# A helical minibinder against a Eubacteriales J domain-containing protein

The target, a J domain-containing protein from Eubacteriales: MNYTLLSEKNALIDEFNDDVQQINALRNQIVDYLEEAASAVVDDAIYTKMMQTNKEITDKLDEVRTLITKLKKKRQLDKIYDTLNEIMDLKGLFIMYFEQLKESVQDYKKQQRFKQYQKENVDVVPSNTLTGYFDKCNTKKDLIRKYKKLVKKYHPDNGGDALIFVEINQQYEKKKGELS

The starting binder: MLSREERRERARELMEEYLEAVKELQKIKASKRASGDSSDDSDEEVEEIRDIIIRILLAFFRVPNEVFERPLR

Predicted structure:
Amino acid sequence: MNYTLLSEKNALIDEFNDDVQQINALRNQIVDYLEEAASAVVDDAIYTKMMQTNKEITDKLDEVRTLITKLKKKRQLDKIYDTLNEIMDLKGLFIMYFEQLKESVQDYKKQQRFKQYQKENVDVVPSNTLTGYFDKCNTKKDLIRKYKKLVKKYHPDNGGDALIFVEINQQYEKKKGELS
Amino acid sequence: MLSREERRERARELMEEYLEAVKELQKIKASKRASGDSSDDSDEEVEEIRDIIIRILLAFFRVPNEVFERPLR
């Protein structure tokens, strides 16, 4: 191995070890998050993507470790660089999926707080509590169709009144039980 | 200490266990909807399998791998 190739091999070893350290730190952050955020969203496809990405990164790290160890000729450098670039791309995906997980957990917690608000405020109903939002719904199809329209109109994320939205959900569940 | 192959096998087993646990959760929720029982997050049966799923996820991301334990020299 000539002197220039040995210098490149040493630089690749340093880059590899730095990538390993960063990815291991990310894995530890995920563990810490799961321990603290406990069980909020467990059947989300995000977990499958994170596990698949972790596996792909681990496999690629094993591959490039071997390629660097067996580096003897300059023509072998292209595969090593390509594999390191793939690892960087996968690290970016891993971070993105982790951020999506955090968003999903926050959205879930918001929904649970809203459910609790509905239970605690069942007796605090605005003047339109005499409105039977689902009175004309005689089938589950009509009920679901009407519900989707009302959610779009009254959901707080769309500028709707939160108390009316609570009433709509309460009437929906009652009517759903009556039609079952 | 587990070998490289044993750690890879353990990670694969945990991925399979996760998928099976999610299938179990979905079956329980579907069965409860069909019978009119509650399938919300406060249901004790649903909560138990959700806890199992979280433990599987924690175990998966904690599986040691030789690449993270041995720096290249």

The site lies mainly on target helices. It includes a hydrophobic patch around Tyr47 and Met51, a pocket lined by Ile30, Val31 and Phe94, and a polar stretch at Asn24, Arg27 and Asn28. All structures and effects described here come from a structural model and are plausible but untested predictions.

Each candidate carries mutations to the reference, the best binder so far, and is compared with it.

## The Tyr47 patch and its neighbours

The first candidate is Y18R+D41L. Binder Tyr18 rests on target Tyr47 and Met51, while binder Asp41 hydrogen-bonds to target Tyr108. The predicted outcome for target engagement is a large loss. No reliable pose emerges; placing a charge on the hydrophobic patch is one possible cause.

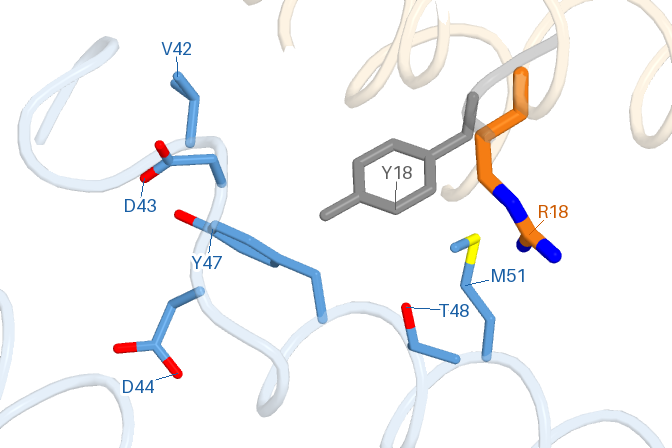
Y18R laid onto the reference pose near target Tyr47 and Met51, with the old side chain gray, the new orange and target residues blue. The close-ups each come from a single predicted structure, whose polar contacts are dashed; the description keeps to bonds found in a majority of the models.

In I54E+R73Q, the original Ile54 lies against target Ser39 and Val42, and Arg73 grazes target Ile13. This variant loses predicted affinity. Glu54 meets target Ala38 instead, while Gln73 still grazes Ile13. A carboxylate probably suits this largely nonpolar spot poorly.

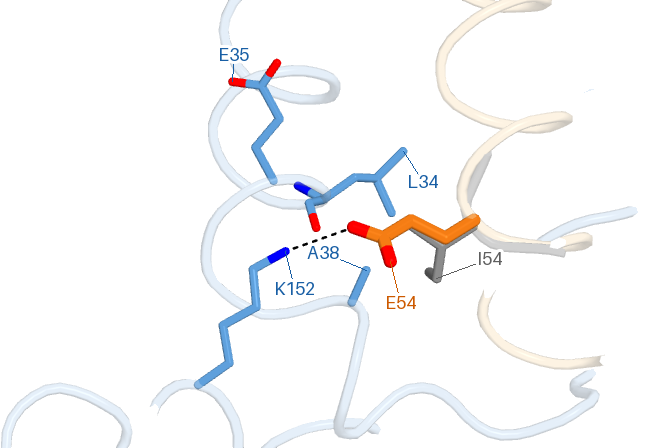
I54E near target Leu34, Glu35 and Ala38, with the old binder laid onto the new pose.

D51E+L57Q replaces Asp51, which brushes target Ser39, and Leu57, which sits on target Tyr47 and Met51. The model suggests a looser binder. Glu51 has no lasting contact, and Gln57 adds a backbone hydrogen bond with Tyr47 but leaves Met51. The lost hydrophobic cover may outweigh that bond.

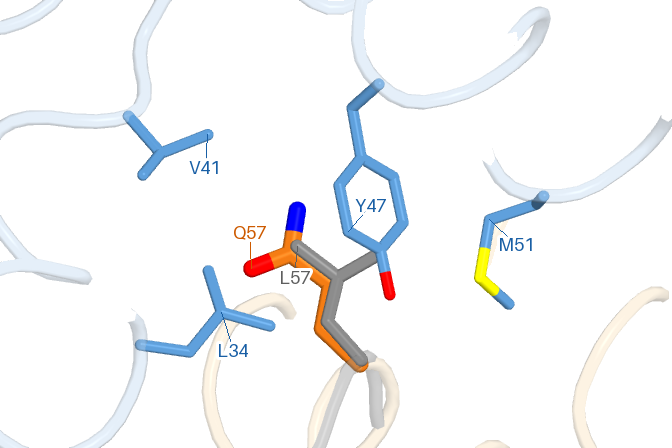
L57Q beside target Leu34, Tyr47 and Met51.

Q26H+L58I changes Gln26, which has no stable target contact, and Leu58, which touches target Val31, Leu34 and Glu35. Predicted engagement improves, and this candidate becomes the reference. His26 just reaches target Asp44, Ile58 keeps Leu34 and Glu35, and binder Ile54 and Phe68 gain packing. A subtly better fit is plausible, but neither mutation can be credited alone.

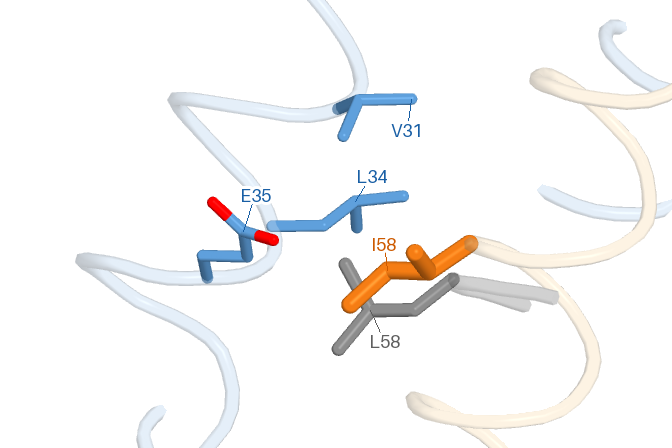
L58I against target Val31, Leu34 and Glu35.

## The central pocket and its flanks

In M15L+F61N, Met15 starts on target Met51, and Phe61 among target Ile30, Leu34, Met50, Met51, Asn54 and Phe94. The variant loses much of its predicted affinity. Leu15 retains Met51. Asn61 hydrogen-bonds to target Asn54 and touches Arg27 and Ile30, but seems too small and polar to fill the pocket.

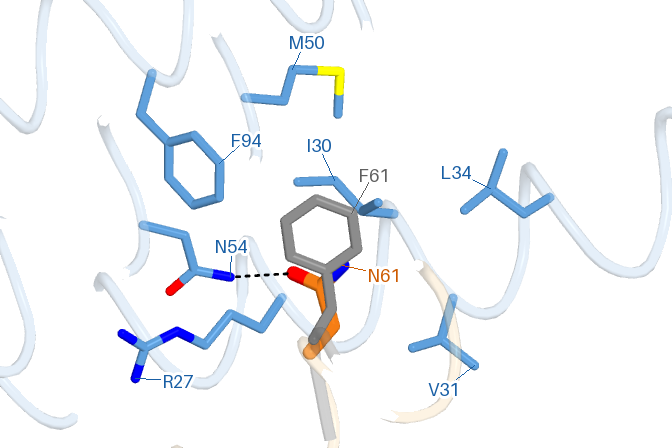
F61N among target Arg27, Ile30, Asn54 and Phe94.

Y18F+R62K alters Tyr18, which in this reference also hydrogen-bonds to the backbone of target Asp44, and Arg62, which touches target Val31 and forms a salt bridge with Glu35. The binder is predicted to be neither tighter nor looser. Phe18 preserves the packing and Lys62 the salt bridge, suggesting that the ring and the positive charge suffice.

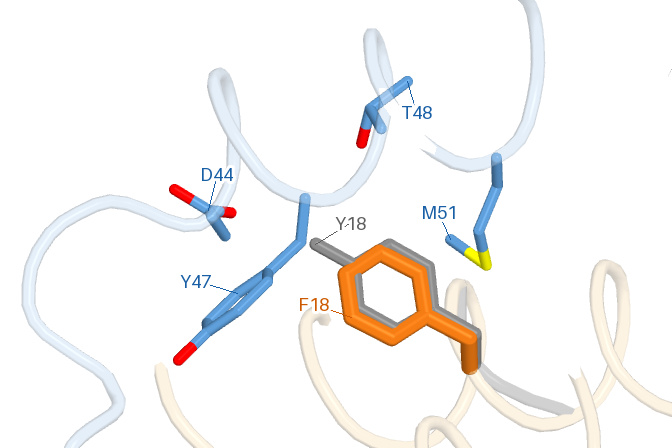
Y18F beside target Asp44, Tyr47 and Met51.

I53P+N65Y replaces Ile53, which has no consistent target partner, and Asn65, which touches target Asn24 and hydrogen-bonds to Asn28. The computed result is a large loss. The pose shifts, Tyr65 finds no lasting contact, and Pro53 only skims target Ala40 and Val41. Proline may distort the second helix, or tyrosine may be too bulky here.

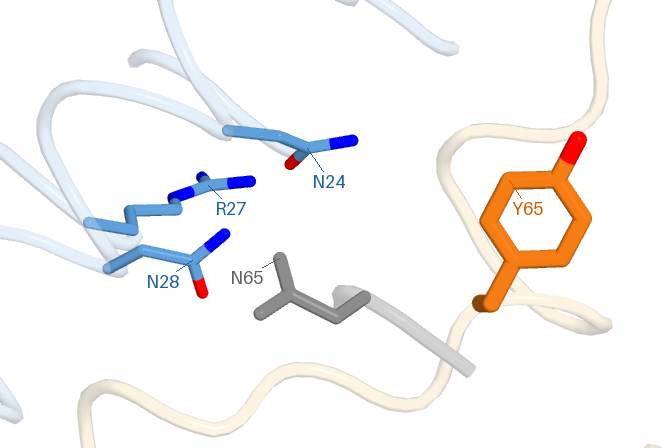
N65Y near target Asn24, Arg27 and Asn28.

R7A+P71L concerns peripheral residues: Arg7 makes no regular target contact, and Pro71 brushes target Asn17. Predicted affinity falls sharply, and the model settles on no dependable pose. The contacts do not explain this, though proline might help shape the binder's tail.

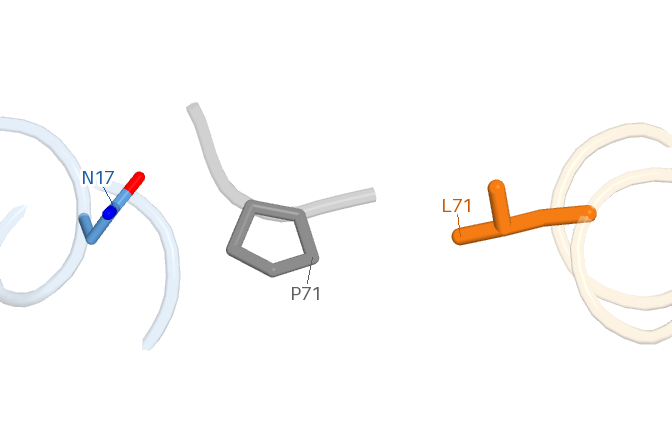
P71L laid onto the reference pose near target Asn17.

F61I+R62Y changes both the pocket residue Phe61 and Arg62, the partner of target Glu35. The binder is expected to be far looser. Ile61 touches only target Arg27 and Val31, and Tyr62 keeps Val31 without the salt bridge. Shallow pocket filling and the missing charge could both contribute.

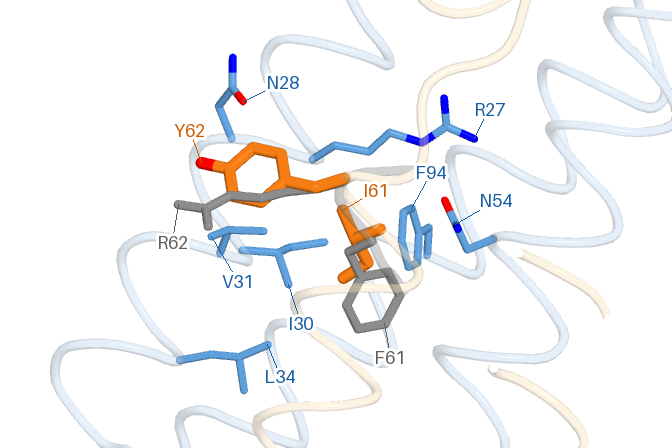
F61I+R62Y near target Arg27, Val31, Leu34 and Phe94.

Y18E+R50V removes Tyr18 from the Tyr47 patch, along with Arg50, which touches target Val42 and hydrogen-bonds to the backbone of Ser39. Modelled engagement suffers a large loss, with no trustworthy pose. Like arginine earlier, glutamate puts a charge where a ring seems preferred, although Val50 may share responsibility.

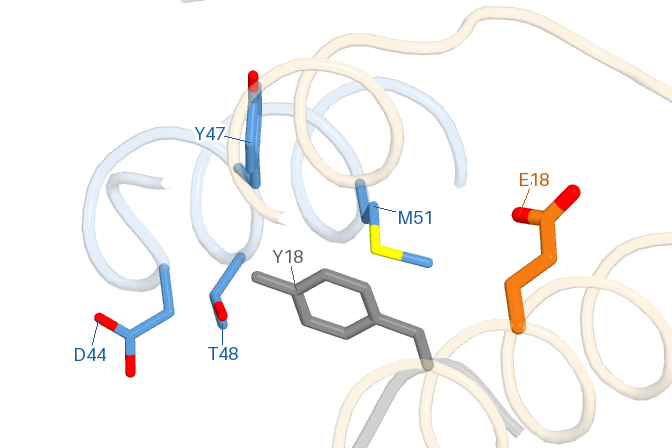
Y18E laid onto the reference pose near target Asp44, Tyr47 and Met51.

## The polar stretch and the hydrophobic surfaces beside it

In P64T+N65I, the original Pro64 leans on target Arg27, and Asn65 contacts target Asn24 and Asn28. This variant gains greatly in predicted affinity and becomes the reference. Thr64 hydrogen-bonds to target Arg27 and Asn54 and touches Thr58. Ile65 lies across target Asn24, Arg27 and Asn28, with a backbone hydrogen bond to Asn24. The pair appears to combine new polar bonds with broader packing, and removing proline may also relax the helix.

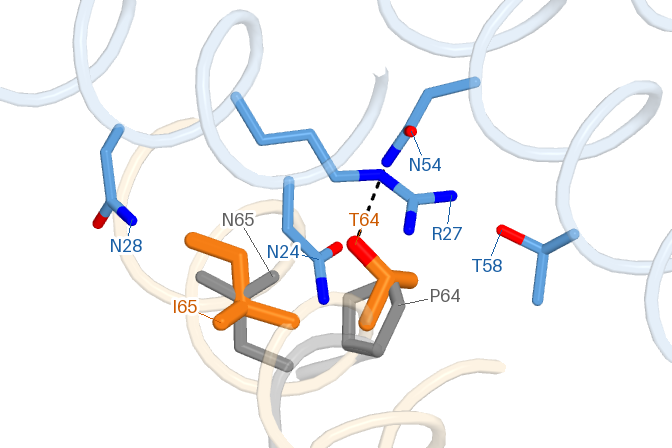
P64T+N65I against target Asn24, Arg27, Asn28, Asn54 and Thr58.

Y18F+F60N alters Tyr18, now also hydrogen-bonded to target Thr48, and Phe60, which covers target Met51, Asn54 and Lys55. The prediction is a much looser binder, without a credible pose. Because Y18F was tolerated earlier, losing the Phe60 ring is the likelier cause.

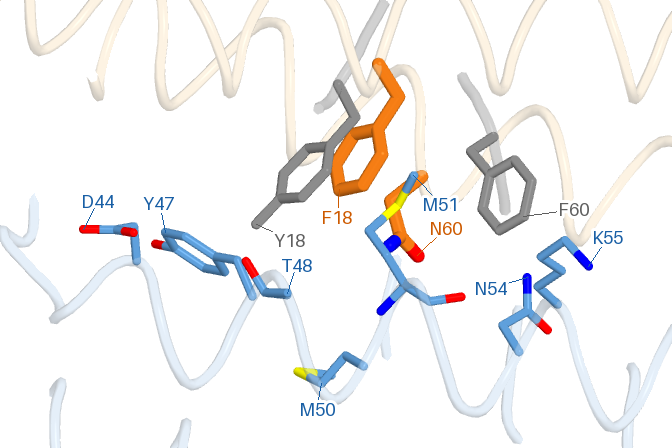
Y18F+F60N laid onto the reference pose near target Thr48, Met51, Asn54 and Lys55.

F61A+L72G truncates Phe61 in the pocket and Leu72, which nestles among target Ile13, Phe16, Arg65 and Ile68. The predicted outcome is a large loss. The pose moves, Ala61 touches only target Arg27, and Gly72 disengages. Hydrophobic packing disappears at both places, so either may be responsible.

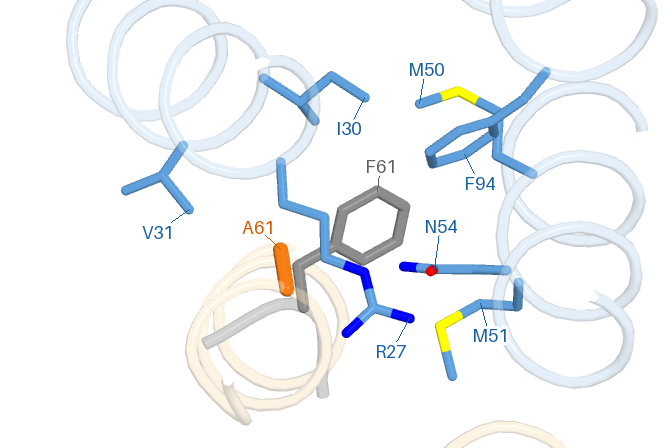
F61A among target Arg27, Ile30, Val31 and Phe94.

## The binder's termini and second helix

S3T+R73Q changes Ser3, which has no persistent target contact, and Arg73, at the edge of target Ile13. The variant keeps its predicted affinity. Thr3 stays free and Gln73 still brushes Ile13. This tolerance points to I54E as the cause of the earlier loss with I54E+R73Q.

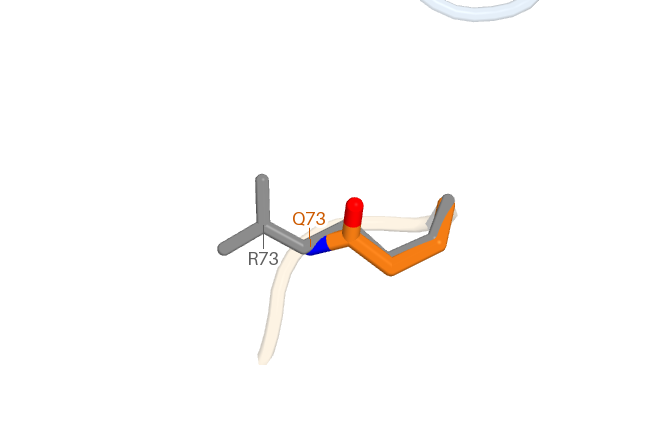
R73Q, with no target residue near enough to be drawn.

R50L+F68Y replaces Arg50, now against target Val41, and Phe68, which contacts target Phe16, Val20, Thr58, Leu61 and Asp62. The modelled binder is far looser. The pose changes, leaving Leu50 in faint contact with Val41 and Tyr68 with Phe16. The added hydroxyl may not fit the ring's snug site, though R50L could also contribute.

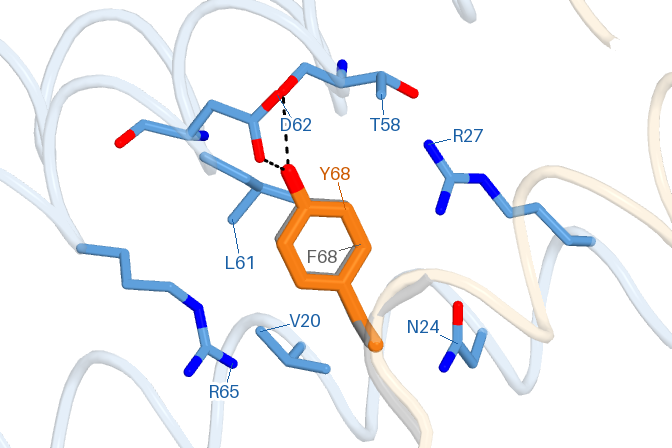
F68Y near target Val20, Thr58, Leu61 and Asp62.

Y18F+F61L revisits Tyr18 on the Tyr47 patch and Phe61 in the pocket. Predicted engagement is essentially unchanged. Phe18 keeps its packing without the hydrogen bonds, and binder Leu61 retains the pocket contacts apart from target Met50. Leucine still reaches target Phe94, as asparagine, isoleucine and alanine did not, so hydrophobic reach seems more important than aromaticity.

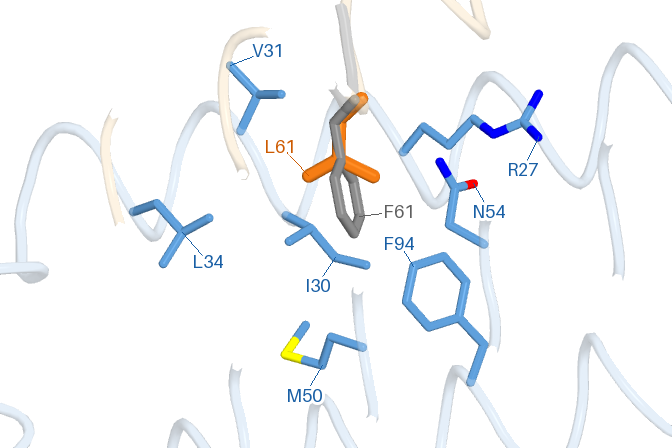
F61L among target Arg27, Ile30, Val31 and Phe94.

K23A+I54V shortens Lys23, which does not regularly meet the target, and Ile54, now resting on target Tyr47. Computed affinity holds about level. Ala23 remains free, and Val54 touches target Ala38 and Tyr47. A smaller nonpolar residue apparently serves here.

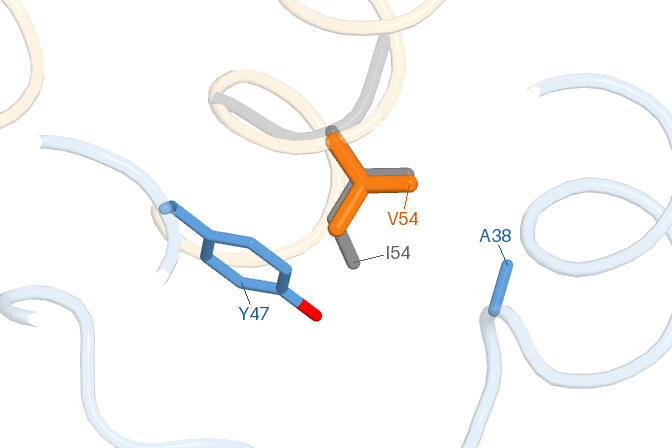
I54V beside target Ala38 and Tyr47.

R50H+F61L changes Arg50, beside target Val41, and again Phe61 in the pocket. The binder is predicted to hold about as tightly as the reference. His50 touches target Val41 and Tyr47 and hydrogen-bonds to the backbone of Val42, while binder Leu61 again reaches Phe94. Both seem adequate substitutes.

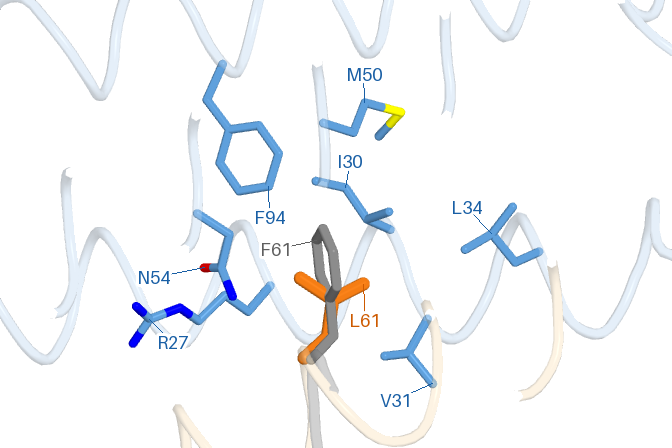
F61L near target Ile30, Val31, Asn54 and Phe94.

## What the target asks of a binder

The best design carries Q26H+L58I+P64T+N65I and is predicted to bind far better than the starting binder: MLSREERRERARELMEEYLEAVKELHKIKASKRASGDSSDDSDEEVEEIRDIIIRILIAFFRVTIEVFERPLR

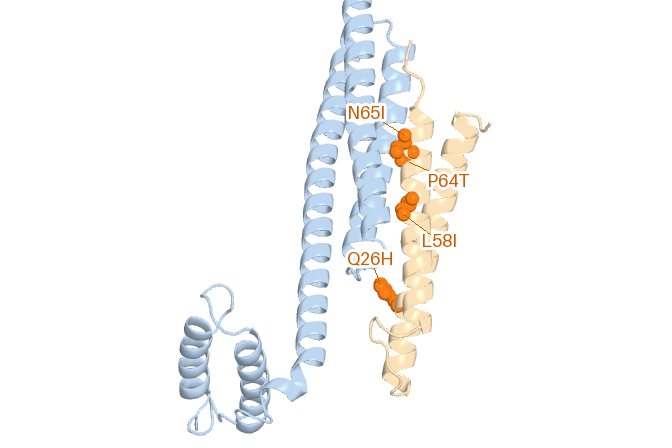
The final complex, with the target pale blue, the binder pale orange and the mutated side chains as orange spheres.

The predictions favor a mainly hydrophobic interface. On the target's Tyr47 and Met51 patch, they favor Tyr or Phe at binder position 18, Ile or Val at 54, Leu at 57 and Phe at 60. The pocket by target Phe94 suits Phe or Leu at binder position 61, with Ile58 nearby. Binder Phe68 and Leu72 extend the packing toward target Phe16.

Polar contacts complete the fit. The largest predicted gain pairs binder Thr64, bonded to target Arg27 and Asn54, with Ile65 alongside. Arg or Lys at binder position 62 complements target Glu35, and binder His26 meets target Asp44.

The predictions disfavor charge at binder positions 18 and 54, polar residues at 57 and 60, and small or β-branched residues at 61. Proline at 53, tyrosine at 65 or 68, glycine at 72 and the R7A+P71L pair also warrant caution. Because mutations came in pairs, these individual preferences remain inferences.